# Designing a minibinder against an Arthrobacter DUF4440 domain-containing protein

Target sequence: MPNPSSAELAAIIKTAVEDRNGTVLDNPSAPRLEDGQTTAACRAKRARDLPVVVRSKAGFRSKGFWYTDFSTKITVESVEVTGPTASVHFKELTEEHQASAANGPSKVPSGYSVSETATFRASADGWQLDSIAPSAPGGLLPMSIVKG

Starting binder sequence: MTTKEIIDIVEEAVKKLRKDPKDEDAMNKLTALFNIAVLEDIPVSPEDLKEVKKAKKEIKAAPGNYDNLIFVLDALEIAAQ

All structures and binding effects described here are inferred by computation, and none has been observed in an experiment.

## The binder's aromatic side chains and a nearby loop

Trial 1. What does F71T, in the binder's helix 4, do to the starting design?

Result: F71T is predicted to destabilize the complex greatly. The binder's Phe71 lies against target residues Phe65, Gln98, Ala99, Ser100 and Ser106, while threonine reaches only Phe65. The binder's Asp67 also loses its packing against Ser106. A short, branched side chain probably cannot cover the surface that the flat ring spans. The starting design remains the parent, meaning the best design so far, on which each trial is built.

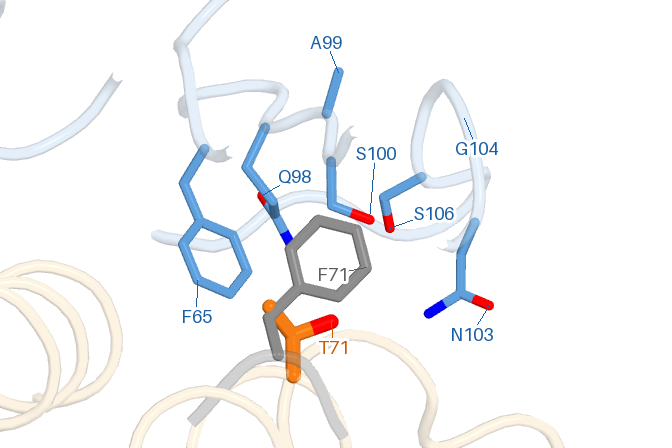
F71T is shown with the old side chain in gray, the new one in orange and target residues, including Phe65, Gln98 and Ser106, in blue. Throughout, dashed lines are the polar contacts of just the one model drawn; only those that persist from model to model count as bonds in the text.

Trial 2. How does F34P, in the binder's helix 2, compare with the parent?

Result: The calculation strongly disfavors it, and Phe34 stays. This ring rests on the target's Phe60, Phe65, Tyr67 and Gln98, a largely aromatic patch, of which proline retains only Phe60. The binder's Glu24 gains some packing, but its Val38, Leu39 and Asn68 each give up an interaction. Proline lacks the backbone NH that a helix uses for hydrogen bonding, so distortion of the helix may add to the cost of removing the ring.

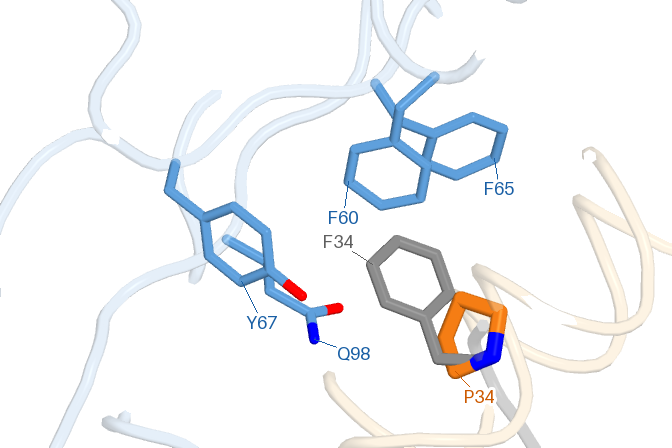
F34P is shown with target residues Phe60, Phe65, Tyr67 and Gln98.

Trial 3. What happens with F34D at the same binder position?

Result: F34D is also predicted to be highly destabilizing and is discarded. Aspartate touches the target's Phe60 and hydrogen-bonds to Gln98, but leaves Phe65 and Tyr67. Elsewhere, the binder's Asn35 picks up target Met143, while its Asp67 and Phe71 lose some packing. The new hydrogen bond seems a poor trade for aromatic coverage, especially as a carboxylate is costly to strip of water beside nonpolar rings.

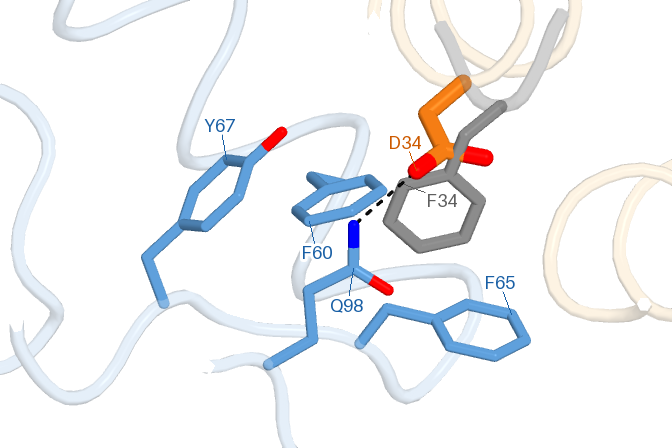
F34D appears beside the target's Phe60, Phe65, Tyr67 and Gln98.

Trial 4. How does N65D, in the loop before the binder's helix 4, fare?

Result: The predicted stability of the complex is essentially unchanged. Asparagine and aspartate are similar in size and shape, and both sit against the target's Val108. The added negative charge makes no salt bridge with nearby target Lys107. The parent keeps Asn65.

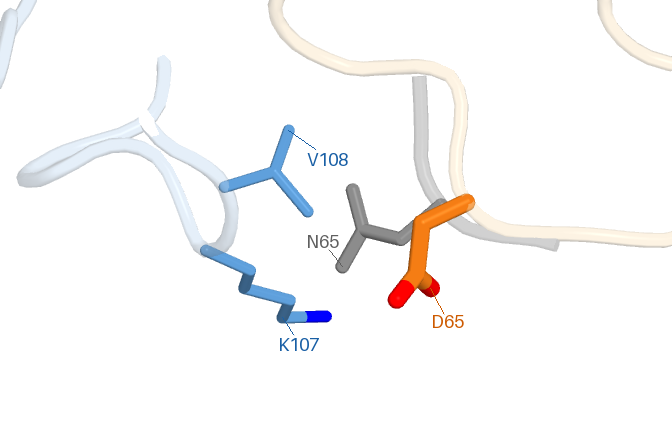
N65D is shown next to the target's Lys107 and Val108.

## Along the binder's two contact helices

Trial 5. What is the effect of T31Y+V38E, both in the binder's helix 2?

Result: The pair is strongly disfavored by the calculation, which cannot place the binder on the target with confidence. In the parent, Thr31 hydrogen-bonds to the backbone of target Gly111, and Val38 nestles against the target's Phe60, Lys63 and Phe65. Tyrosine may be too bulky for the first site, and glutamate too polar for the second. The trial cannot separate these possibilities, and neither mutation is kept.

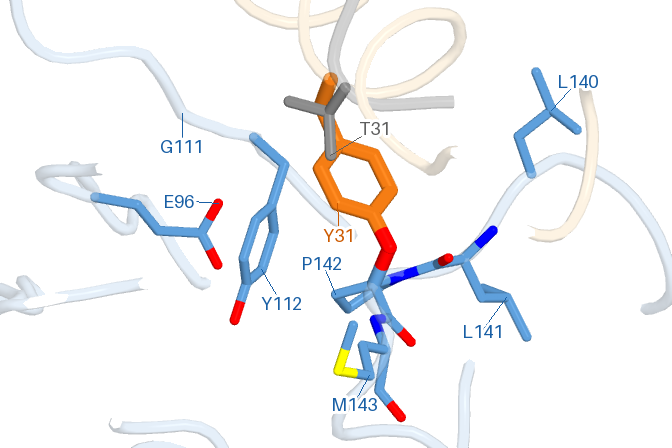
T31Y is shown with target residues including Gly111, Tyr112 and Leu141.

Trial 6. What does A75I do in the binder's helix 4?

Result: A large destabilization is predicted, so Ala75 stays. Alanine sits against the target's Phe65, whereas isoleucine meets Lys63 instead. The binder's Val38 loses both its packing on Phe65 and its backbone hydrogen bond to Lys63, and other contacts rearrange. The larger side chain probably crowds a spot where both binder helices need to approach Phe65 closely.

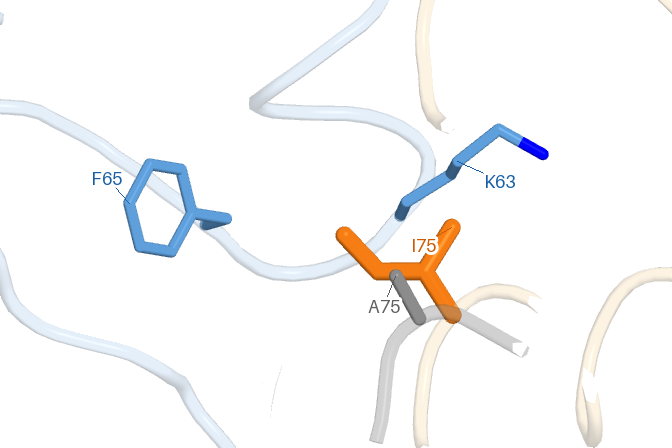
A75I is shown with the target's Lys63 and Phe65.

Trial 7. How does the binder respond to N35Q+K50E, in helices 2 and 3?

Result: The pair is predicted to stabilize the complex, and both mutations enter the parent. Asn35 only grazes the target. Glutamine, longer by a methylene group, packs against the target's Phe60, Pro142 and Met143 and hydrogen-bonds to the backbone of Leu141 and Met143. An amide suits such exposed loop backbone because it can both donate and accept hydrogen bonds. Position 50 has no lasting target contact as either lysine or glutamate. Gln35 is therefore the more plausible source of the gain, though it was not tested alone.

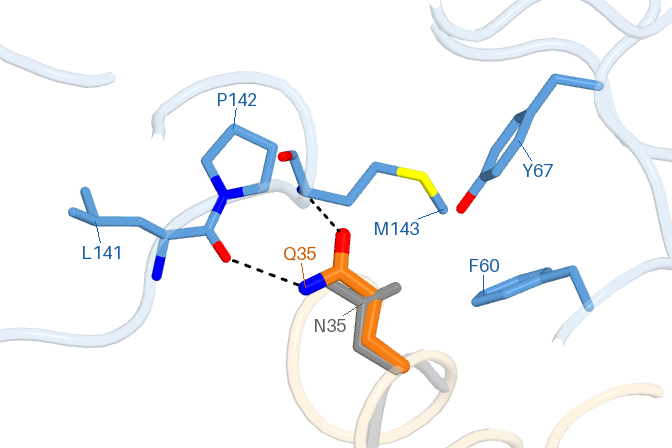
N35Q is shown with target residues including Phe60, Leu141, Pro142 and Met143.

Trial 8. What follows from F34Y+Q35F, at adjacent positions in the binder's helix 2?

Result: The calculation disfavors this pair by a wide margin, and the parent is unchanged. Tyr34 keeps the ring's contacts with the target's Phe60, Phe65 and Gln98, and touches Tyr67, which Phe34 does not in this parent's model. Phe35 packs where glutamine did but cannot hydrogen-bond to the backbone of target Leu141 and Met143. The binder's Ile78 also loses contact with target Lys63. The missing hydrogen bonds are a likely cost, but the tyrosine hydroxyl could contribute too.

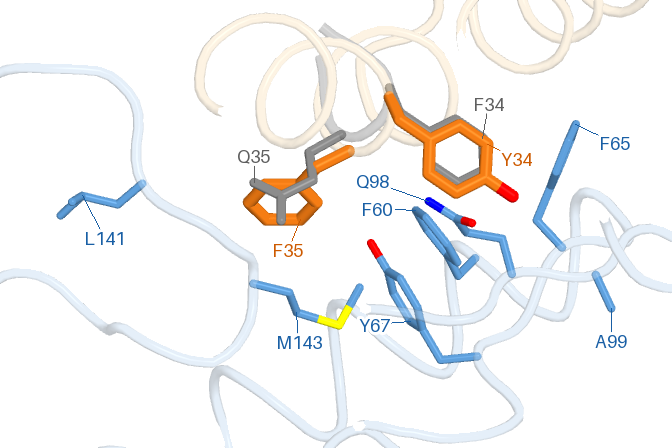
F34Y+Q35F is shown among target residues including Phe60, Phe65, Tyr67, Leu141 and Met143.

Trial 9. How does F71E, in the binder's helix 4, compare with the parent?

Result: F71E is predicted to destabilize the complex and is dropped. Glutamate hydrogen-bonds to the target's Gln98 but loses all of the ring's packing. Helix 2 also appears to shift: the binder's Asn28 and Leu30 gain backbone hydrogen bonds to the target, while its Glu24 and Met27 lose interactions. Together with F71T, this suggests that position 71 needs a broad nonpolar surface.

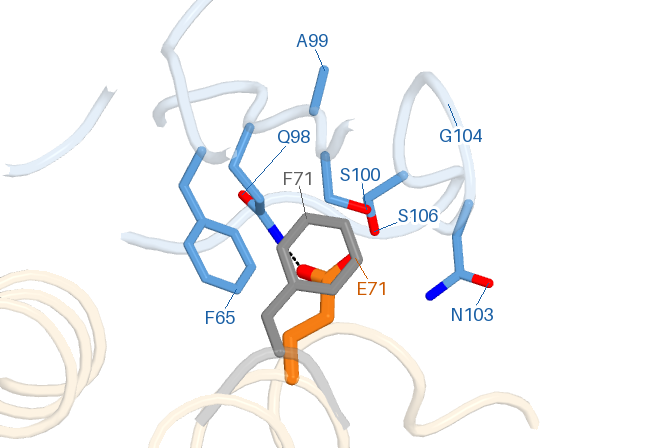
F71E is shown with target residues including Phe65, Gln98, Ala99 and Ser100.

Trial 10. What does V38A do in the binder's helix 2?

Result: It is disfavored by the calculation, so Val38 stays. Alanine preserves the backbone hydrogen bond to the target's Lys63 and still touches Phe60, but no longer packs against Lys63 or Phe65. Valine's methyl groups probably fill the space between the target's rings and the nonpolar stem of its lysine.

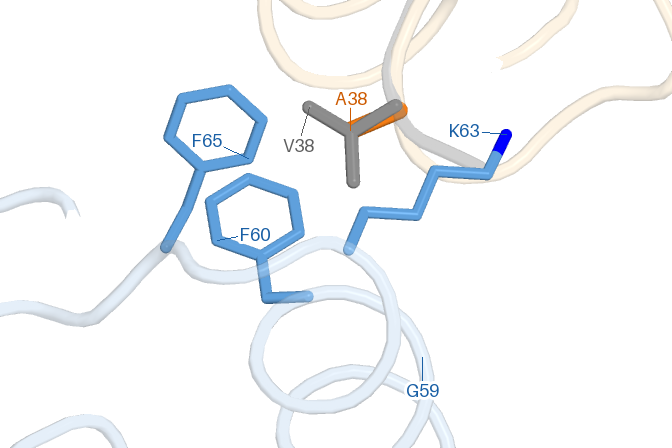
V38A is shown with the target's Gly59, Phe60, Lys63 and Phe65.

Trial 11. What is the effect of A32Y, earlier in the same binder helix?

Result: The calculation finds little difference, and the mutation is not adopted. Tyrosine rests on the target's Leu140 just as alanine does, without finding another partner. The binder's Asn68 loses its hydrogen bond to the backbone of target Pro109, and its Ile78 leaves target Lys63. There seems to be room for a ring here, but no net reward.

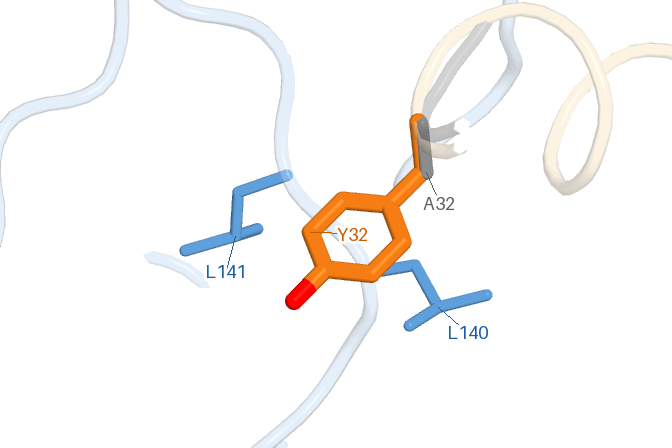
A32Y is shown beside the target's Leu140 and Leu141.

## The binder's framework and its contact face

Trial 12. How does L17F, in the binder's helix 1, fare?

Result: L17F is predicted to stabilize the complex and joins N35Q+K50E in the parent. Neither leucine nor phenylalanine makes sustained contact with the target, so the interface does not explain the gain. The ring might improve packing within the binder, but that is conjecture.

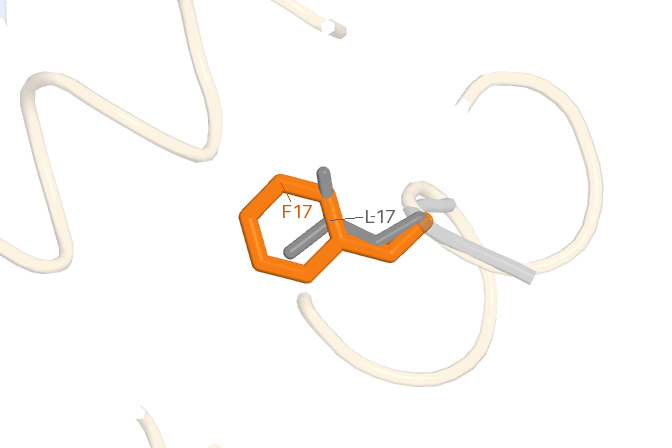
L17F is shown with no target residue close enough to draw.

Trial 13. What happens with D67R, in the binder's helix 4?

Result: The complex is predicted to be far less stable, and Asp67 is retained. Aspartate lies against the target's Ser106 and hydrogen-bonds to the backbone of Lys107. Arginine loses both interactions and merely brushes Val108, while the binder's Met27 and Asn28 adjust their packing. A short hydrogen-bond acceptor probably fits this target loop better than a long, positively charged donor, particularly beside a lysine.

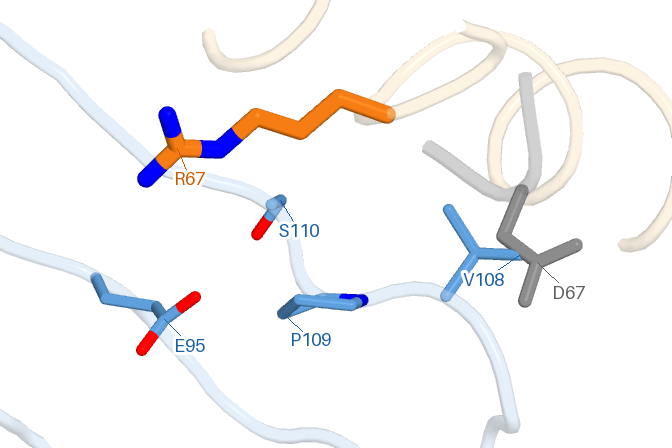
D67R is shown near the target's Val108, Pro109 and Ser110, with the old binder laid onto the new pose.

Trial 14. What does K22H+V38E, in a binder loop and helix 2, do to the parent?

Result: The calculation heavily disfavors the pair and yields no reliable binding pose, so neither mutation is kept. The binder's Lys22 has no persistent target contact, whereas its Val38 sits against the target's Phe60, Lys63 and Phe65. V38E is common to this trial and trial 5, which makes it the main suspect, although it was never tested alone. Placing a charge against the rings may cost more than the nearby lysine can repay.

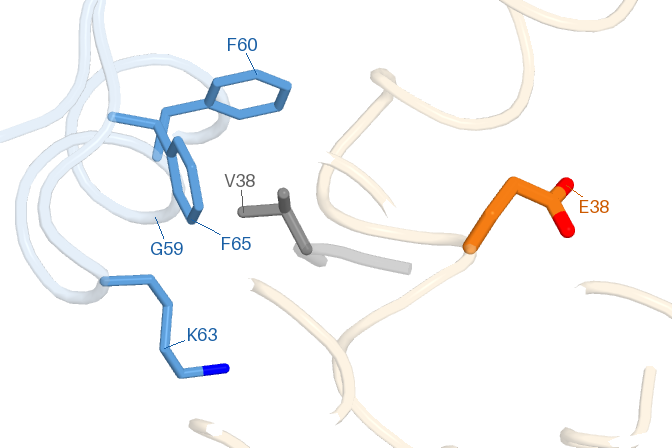
V38E is shown with the target's Gly59, Phe60, Lys63 and Phe65, the variant laid onto the earlier design's pose.

Trial 15. How does L69A, in the binder's helix 4, compare with the parent?

Result: L69A is favored by the calculation and is carried forward. Position 69 has no stable contact with the target before or after, so the contacts offer no explanation. Alanine suits helices well, and an indirect effect on the neighboring binder residues Asp67, Asn68 and Phe71 is possible.

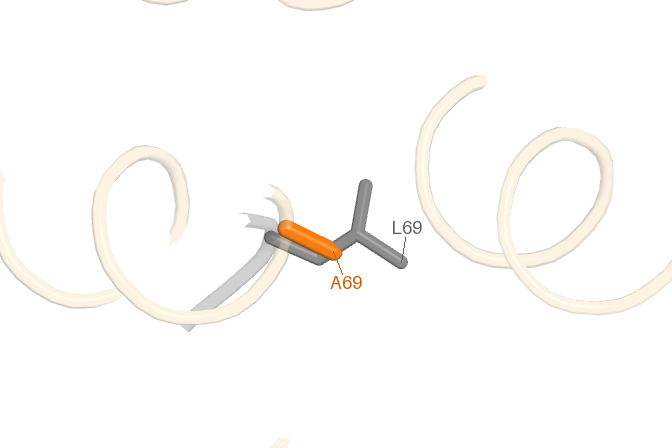
L69A is shown with no target residue near enough to include.

Trial 16. What is the effect of A62L, in a binder loop?

Result: It is predicted to leave the complex about as stable as before. Neither side chain engages the target consistently. The binder's Asn28 gains a hydrogen bond to target Ser113, without a clear benefit, and Ala62 stays.

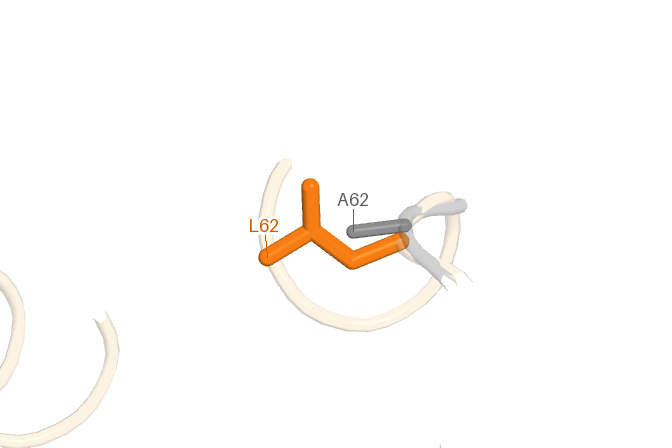
A62L is shown without target residues, as none is close enough.

Trial 17. What does F34T do in the binder's helix 2?

Result: F34T is predicted to destabilize the complex and is not kept. Threonine holds on to the target's Phe60 but loses Phe65, Tyr67 and Gln98, and the binder's Asn65 loses its packing on target Lys107. Like proline and aspartate, threonine appears too small to span the aromatic patch.

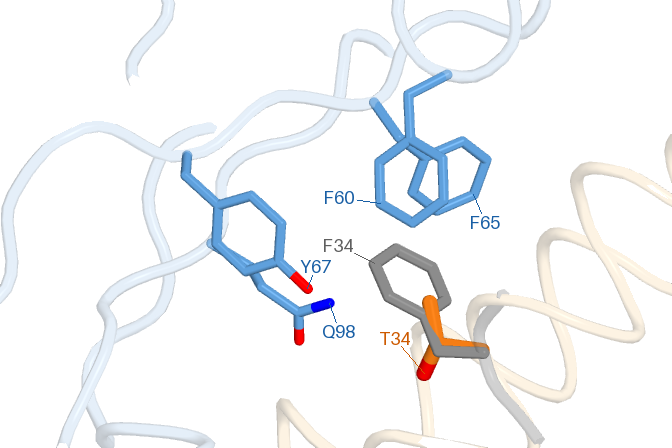
F34T is shown with the target's Phe60, Phe65, Tyr67 and Gln98.

## The whole interface

The best design carries L17F+N35Q+K50E+L69A. The calculation strongly favors it over the starting design and models its interface with confidence.

Final binder sequence: MTTKEIIDIVEEAVKKFRKDPKDEDAMNKLTALFQIAVLEDIPVSPEDLEEVKKAKKEIKAAPGNYDNAIFVLDALEIAAQ

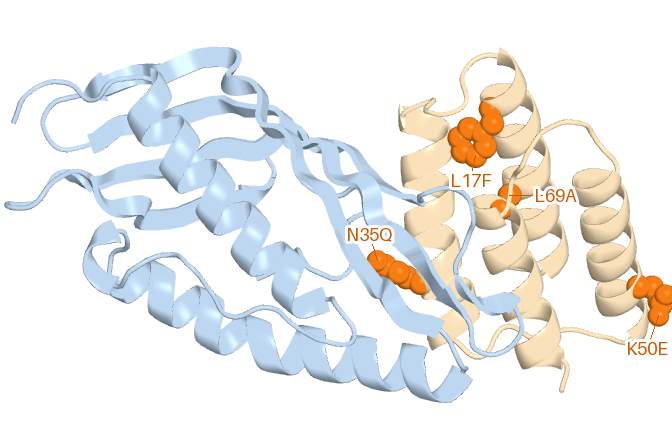
The whole final complex is shown with the target in pale blue, the binder in pale orange and the side chains that differ from the start as orange spheres.

The predictions favor a binder that covers the target's Phe60, Phe65 and their neighbors with closely fitting nonpolar side chains. Binder positions 34 and 71 do best with phenylalanine, position 38 with valine, and position 75 with a small alanine. Around this core, the favored polar residues reach the target's loop backbone: Asp67 meets Lys107, and Gln35, introduced together with Glu50, meets Leu141 and Met143. The binder's Glu24, Asn28, Thr31, Asn68 and Asp74 supply further polar interactions in the model, though none was tested alone.

The calculations argue against small or charged replacements for either central ring, shrinking Val38, added bulk at position 75 and arginine at position 67. Glutamate at 38, tyrosine at 31 or 34, and phenylalanine at 35 are suspect, but were seen only in pairs. Binder positions 32, 62 and 65 tolerate the mutations tried, while Phe17 and Ala69 show that predicted stability can also improve through residues with no lasting target contact.